The target is a sulfurtransferase from Gammaproteobacteria.

Target sequence: MEEDWSREIAERRARHRGIELQDGHWEVIRFLRQYYSAYGPVTHARELTRALESRFADRGGSRYLYRLFPHGPVVEGCHIAGLAPPAGSRNSSFGSVM

Starting nanobody, numbered sequentially: QVQLQESGGGLVQPGGSLRLSCAASGDTDSIDIVGWYRQAPGHQRELVAVKFSGGGEIYTESVKGRFTISRDNARKMVYLQMNSLKPEDTAVYYCNAATLSTDPDDFKPKIYWGQGTQVTVSS

Every structure and binding outcome here comes from computer predictions of the complex, not from measurement.

Step 1. In the starting nanobody, Gly55 grazes target Ser54 and Ala98 grazes target Tyr39. What do the replacements p.Gly55Ser and p.Ala98Val do?

Result: Predicted binding is essentially unchanged, so the starting design remains the template, the best so far on which each step builds. Val98 packs against target Ala38 and Tyr39, and binder Ile58 reaches target Arg50, while Ser55 has no lasting contact. The extra packing brings no evident benefit.

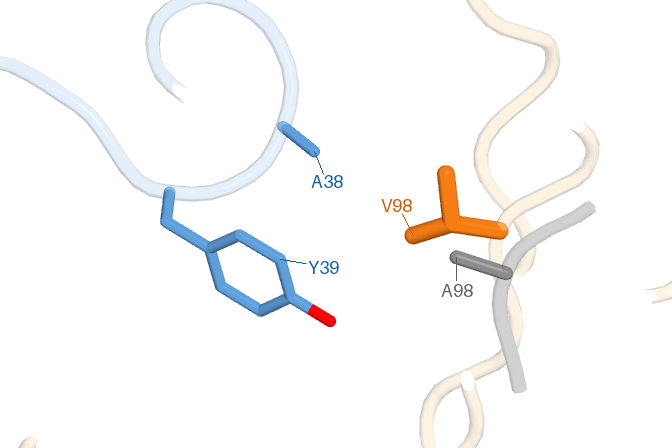
Binder p.Ala98Val beside target Ala38 and Tyr39, with the old side chain gray, the new one orange and target residues blue. Here and below, any dashes link polar atoms that lie close in one sampled model; the discussion ignores those that don't recur across predictions.

Step 2. Binder Phe107, in CDR3, rests against target Trp5, Arg30 and Arg33. What happens with p.Phe107Thr, plus p.Gly55Asn near target Ser54?

Result: The variant is less likely to bind, by the model, and is dropped. No reliable complex emerges; threonine is probably too small to cover the surface the ring occupies, though either replacement could be responsible.

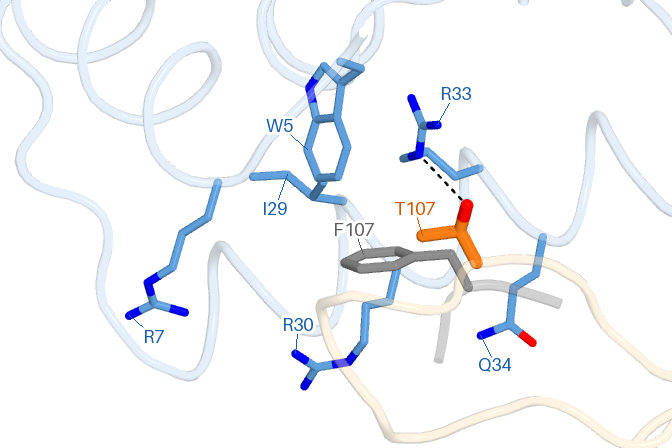
Binder p.Phe107Thr among target Trp5, Arg30 and Arg33.

Step 3. Binder Thr99 brushes target Gln34, and binder Asp105 forms a salt bridge with target Arg7. How do p.Thr99Asn and p.Asp105Met fare?

Result: They come out about level in the prediction, and the template stays. Asn99 still brushes Gln34, while Met105 only skims Arg7, suggesting that the salt bridge is dispensable.

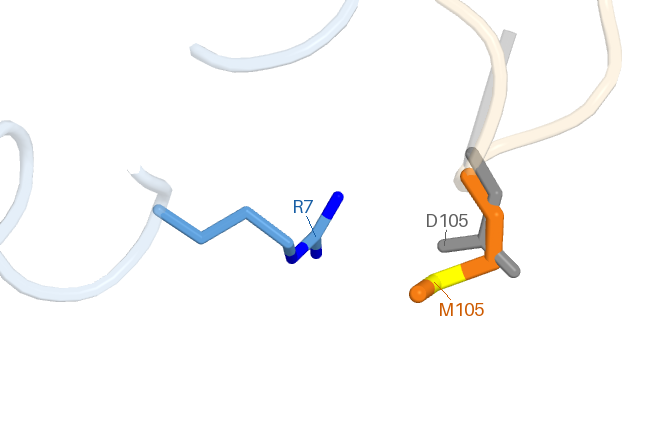
Binder p.Asp105Met beside target Arg7.

Step 4. Binder Asp106 and Lys108 lightly touch target Gln34, and Asp106 also grazes target Arg30. What follows from p.Asp106Thr with p.Lys108Ser?

Result: Predicted binding is greatly reduced, and neither is kept. The model cannot place the variant confidently, a loss that such faint original contacts do not explain.

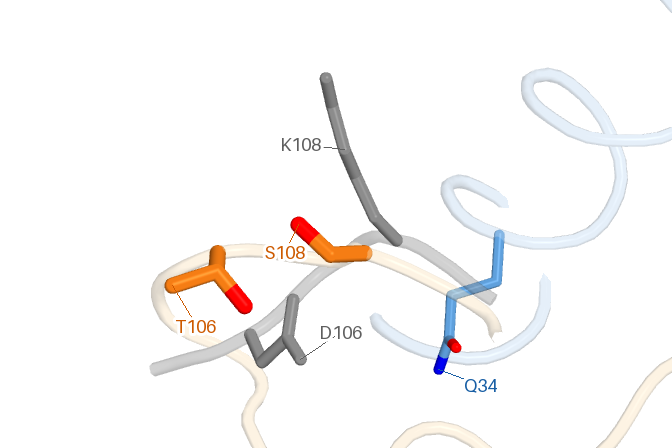
Binder p.Asp106Thr and p.Lys108Ser, overlaid on the template's pose near target Gln34.

Step 5. Binder Ala98 sits just within reach of target Tyr39. What does p.Ala98Arg do alone?

Result: It is predicted to impair binding severely and is discarded. No dependable arrangement is found. Since valine is tolerated here, arginine's length and charge probably fit poorly beside the tyrosine.

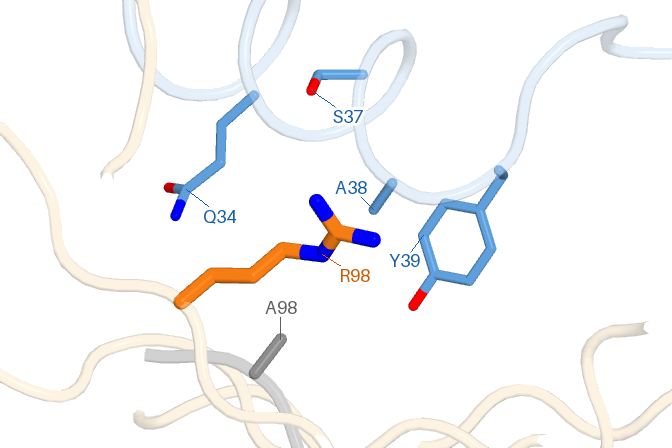
Binder p.Ala98Arg near target Ala38 and Tyr39.

Step 6. The backbone of binder Gly54, in CDR2, hydrogen-bonds to target Ser54. What comes of p.Gly54Asp, together with p.Lys108Leu beside target Gln34?

Result: The pair comes out behind in the prediction and is set aside. Its placement is uncertain. Aspartate may disturb a turn that suits glycine, but its effect is not isolated.

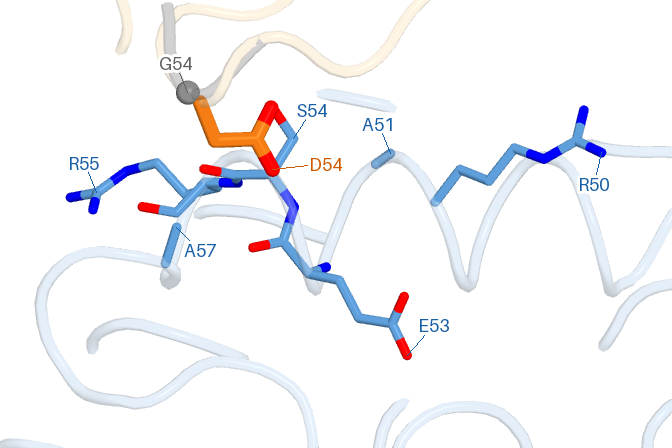
Binder p.Gly54Asp, overlaid on the template's pose near target Glu53, Ser54 and Arg55.

Step 7. Binder Asn96 skims target Tyr39, as binder Asp106 does target Arg30 and Gln34. What is the effect of p.Asn96Ile and p.Asp106Pro?

Result: By the model, this variant is much less likely to bind, so the template stands. There is no trustworthy complex to inspect. Proline could distort CDR3, or losing the asparagine's polar amide could matter.

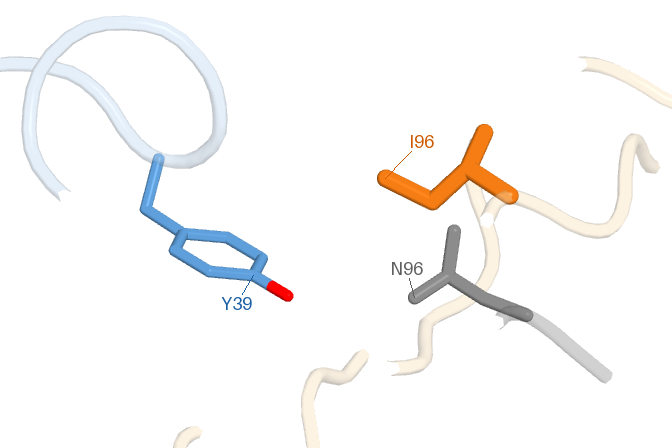
Binder p.Asn96Ile beside target Tyr39.

Step 8. Binder Leu100 nestles against target Phe31 and Gln34. How does p.Leu100Tyr compare?

Result: Predicted binding is reduced, and leucine stays. The variant has no clear docking position; a longer, rigid ring with a hydroxyl probably fits this patch of helix less well.

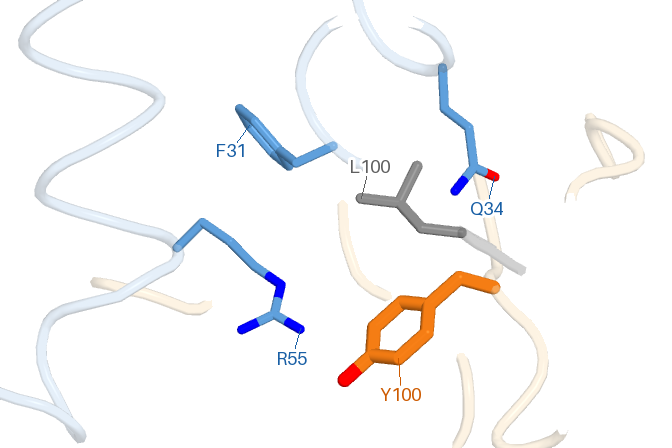
Binder p.Leu100Tyr, overlaid on the template's pose near target Phe31 and Gln34.

Step 9. Binder Phe52 packs against target Phe31, Tyr35 and Ala51, and binder Pro109 against target Gln34, Ser37 and Ala38. What about p.Phe52Ser with p.Pro109Gln?

Result: They fall far behind in the prediction and are dropped. No convincing complex forms in the model, plausibly because two nonpolar packing groups become polar at once.

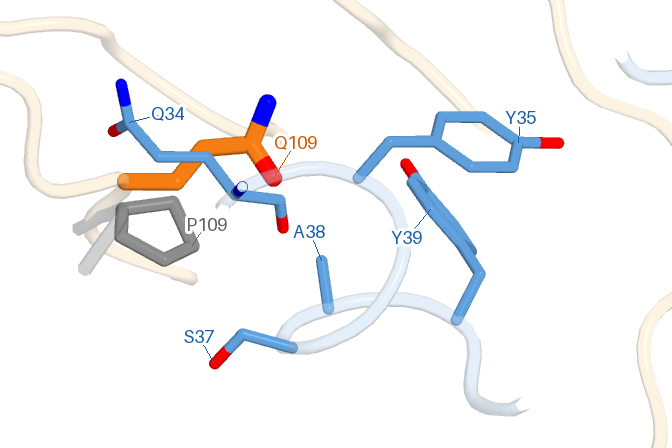
Binder p.Pro109Gln, overlaid on the template's pose near target Gln34, Ser37 and Ala38.

Step 10. Binder Gly54 and Ser101 make backbone hydrogen bonds to target Ser54 and Gln34, respectively. What do p.Gly54Asp and p.Ser101Asn do?

Result: The pair is predicted to impair binding sharply, leaving the template as it is. The geometry is unresolved. Larger side chains might shift the backbones that make these bonds.

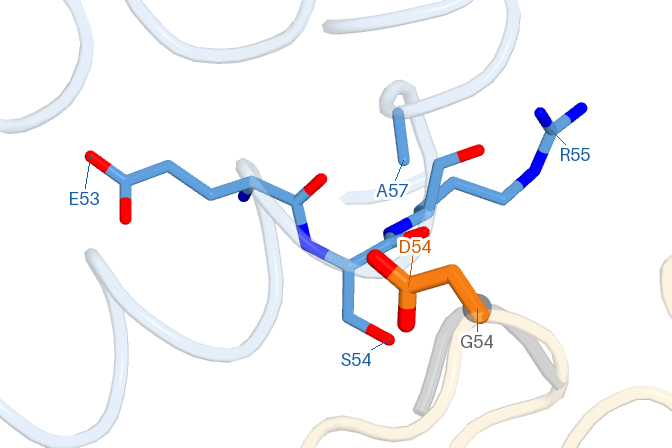
Binder p.Gly54Asp, overlaid on the template's pose near target Glu53 and Ser54.

Step 11. Binder Asp105 pairs its charge with target Arg7. What happens with p.Asp105Gln alone?

Result: Predicted binding is improved, and this becomes the template. Gln105 has no persistent target contact, and binder Lys64 now lies near the similarly charged target Arg46. These contacts do not explain the gain, but the salt bridge again appears unnecessary.

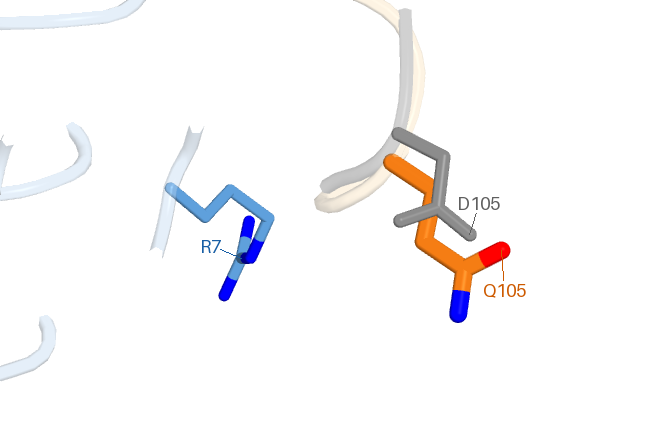
Binder p.Asp105Gln beside target Arg7.

Step 12. Binder Phe52 lies against target Phe31, Tyr35 and Ala51, while binder Thr102 grazes target Arg30. How do p.Phe52Ser and p.Thr102Glu fare?

Result: The variant trails the new template in the prediction and is not kept. Ser52 makes a backbone hydrogen bond to target Tyr39, Glu102 has no stable partner, and binder Leu47 and Pro109 gain packing. However, binder Tyr37 leaves target Tyr39, and binder Gly54 and Gly55 lose their bonds to target Ser54. Removing the ring may let the interface shift.

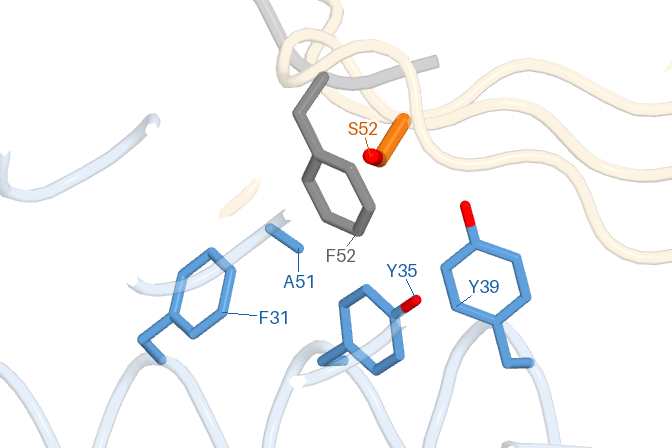
Binder p.Phe52Ser among target Phe31, Tyr35, Tyr39 and Ala51.

Step 13. Binder Ile33, in CDR1, leans on target Tyr39, and binder Phe107 now spans target Trp5, Trp26, Arg30 and Arg33. What follows from p.Ile33Ala and p.Phe107Ser?

Result: Predicted binding is steeply reduced, and both are discarded. The model settles on no reliable placement. Each replacement removes hydrophobic bulk, a likely cause, though their shares cannot be separated.

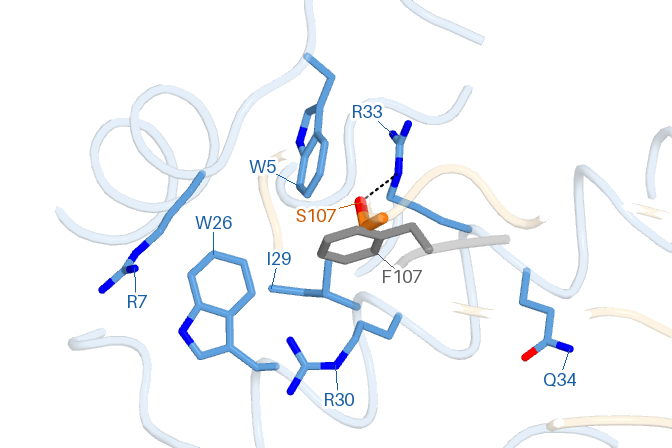
Binder p.Phe107Ser among target Trp5, Trp26, Arg30 and Arg33.

Step 14. Binder Phe52 meets target Phe31, Tyr35 and Ala51, and binder Pro109 rests on target Gln34. What comes of p.Phe52Tyr with p.Pro109Arg?

Result: The variant is far less likely to bind, by the model, and the template holds. Its contacts cannot be read with confidence. The added hydroxyl may crowd a nonpolar patch, or CDR3 may need proline's rigidity.

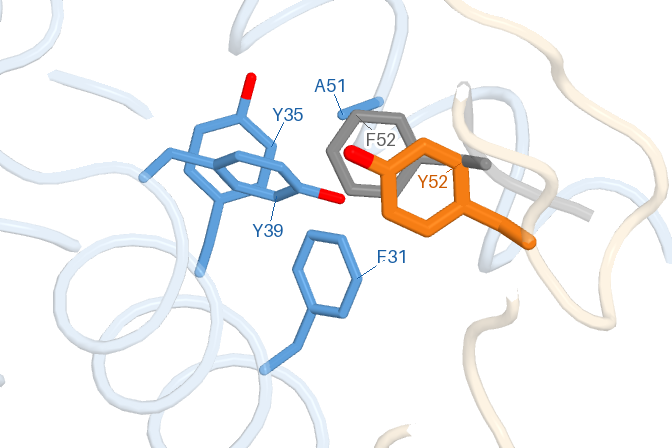
Binder p.Phe52Tyr among target Phe31, Tyr35 and Ala51.

Step 15. Binder Ser53 has no regular target contact, while the backbone of binder Gly56 hydrogen-bonds to target Ser54. What do p.Ser53Arg and p.Gly56Val do?

Result: They come out far ahead in the prediction, and both enter the template. Val56 packs against target Glu47, Arg50 and Ala51, whereas Arg53 finds no steady partner. Binder Ile58 trades target Tyr35 for His44, and binder Pro109 regains target Ser37. Valine's nonpolar contact with the helix probably outweighs the lost CDR2 hydrogen bonds to target Ser54, although neither replacement is tested alone.

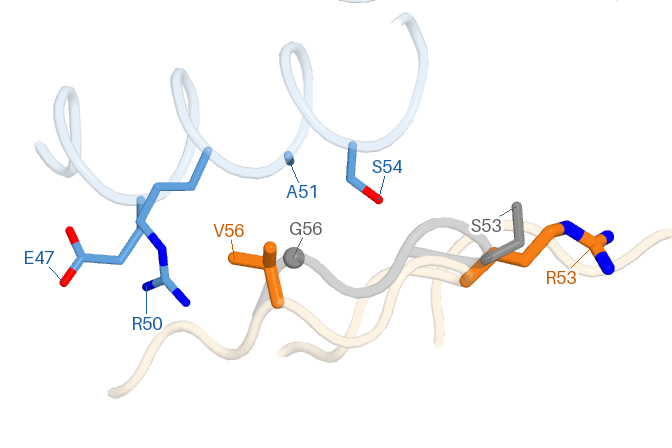
Binder p.Gly56Val and p.Ser53Arg with target Glu47, Arg50, Ala51 and Ser54.

Step 16. Binder Leu100 still sits against target Phe31 and Gln34. What is the effect of p.Leu100Val?

Result: It is predicted to impair binding greatly, so leucine is retained. No credible complex emerges. Valine is shorter and branches nearer the backbone; since tyrosine also loses, this site seems to need leucine's particular shape.

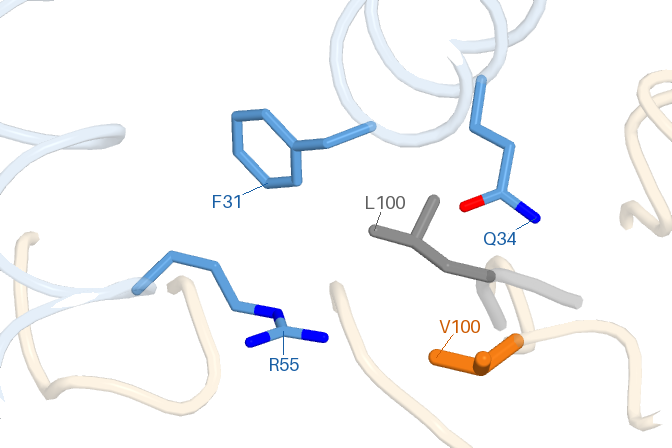
Binder p.Leu100Val near target Phe31 and Gln34.

Step 17. Binder Phe107 contacts target Trp5, Trp26, Arg30 and Arg33, and binder Ile111 covers target Ala38. How do p.Phe107Tyr and p.Ile111Arg compare?

Result: The prediction puts them far behind, and neither is kept. The binding arrangement is uncertain. Either a hydroxyl near the tryptophans or a charge against the alanine could spoil nonpolar packing.

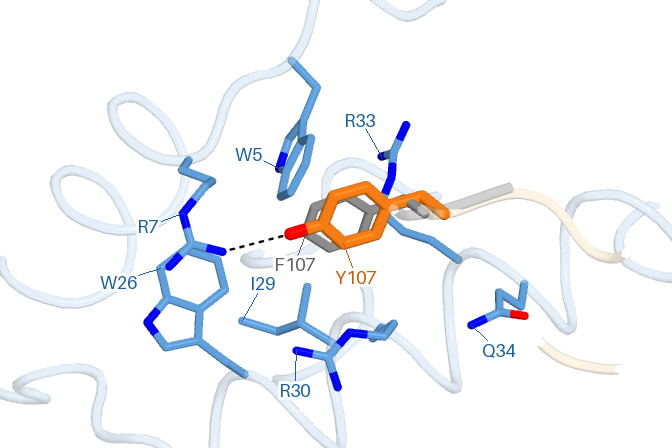
Binder p.Phe107Tyr among target Trp5, Trp26, Arg30 and Arg33.

Step 18. Binder Asp106 brushes target Arg30 and Gln34, and binder Lys108 brushes that same glutamine. What happens with p.Asp106Ser and p.Lys108Leu?

Result: The variant is more likely to bind, by the model, and becomes the template. Both positions keep their light contacts, Leu108 also grazes target Ser37, and binder Pro104 gains a backbone hydrogen bond to target Arg30. The loop may settle better. Charge removal alone seems insufficient, since threonine and serine at these positions lose heavily in step 4.

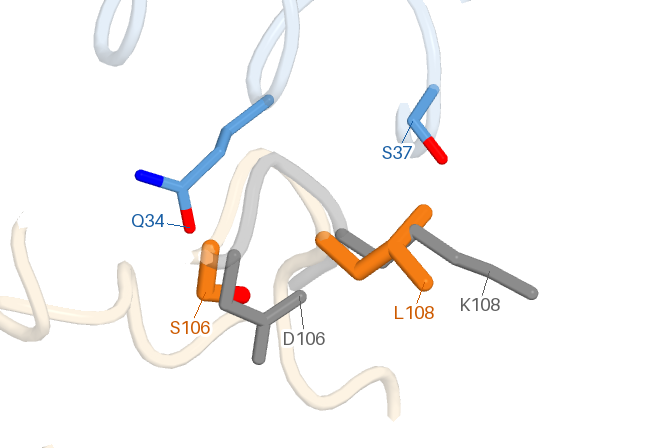
Binder p.Asp106Ser and p.Lys108Leu near target Gln34 and Ser37.

The best design carries p.Ser53Arg, p.Gly56Val, p.Asp105Gln, p.Asp106Ser and p.Lys108Leu. Its predicted binding is greatly improved over the start, and its interface is modelled with confidence.

Final sequence: QVQLQESGGGLVQPGGSLRLSCAASGDTDSIDIVGWYRQAPGHQRELVAVKFRGGVEIYTESVKGRFTISRDNARKMVYLQMNSLKPEDTAVYYCNAATLSTDPQSFLPKIYWGQGTQVTVSS

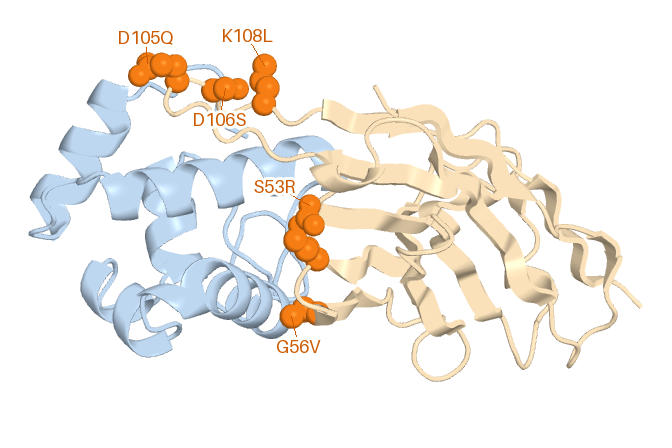
The whole final complex, with the target pale blue, the binder pale orange and side chains that differ from the start as orange spheres.

The predictions favor a binder that lays closely fitted nonpolar side chains along the target's helices. Binder Phe52 covers target Phe31, Tyr35 and Ala51; binder Leu100 meets target Phe31 and Gln34; and binder Phe107 lies among target Trp5, Trp26 and nearby arginines. Of these, only Leu100 is tested alone. Binder Ile33, Tyr37, Val50, the hydrogen-bonding Asn96 and a small residue at 98 surround target Tyr39, while binder Pro109 and Ile111 cover target Gln34, Ser37 and Ala38. The backbones of binder Ser101 and Pro104 add hydrogen bonds.

In the binder's loops, the model prefers valine at 56 alongside Arg53, neutral glutamine at 105, and Ser106 paired with Leu108. It disfavors arginine at 98 and tyrosine or valine at 100. On the weaker evidence of paired replacements, it also favors keeping Gly54 and both phenylalanines, and avoiding polar or charged side chains at 109 and 111.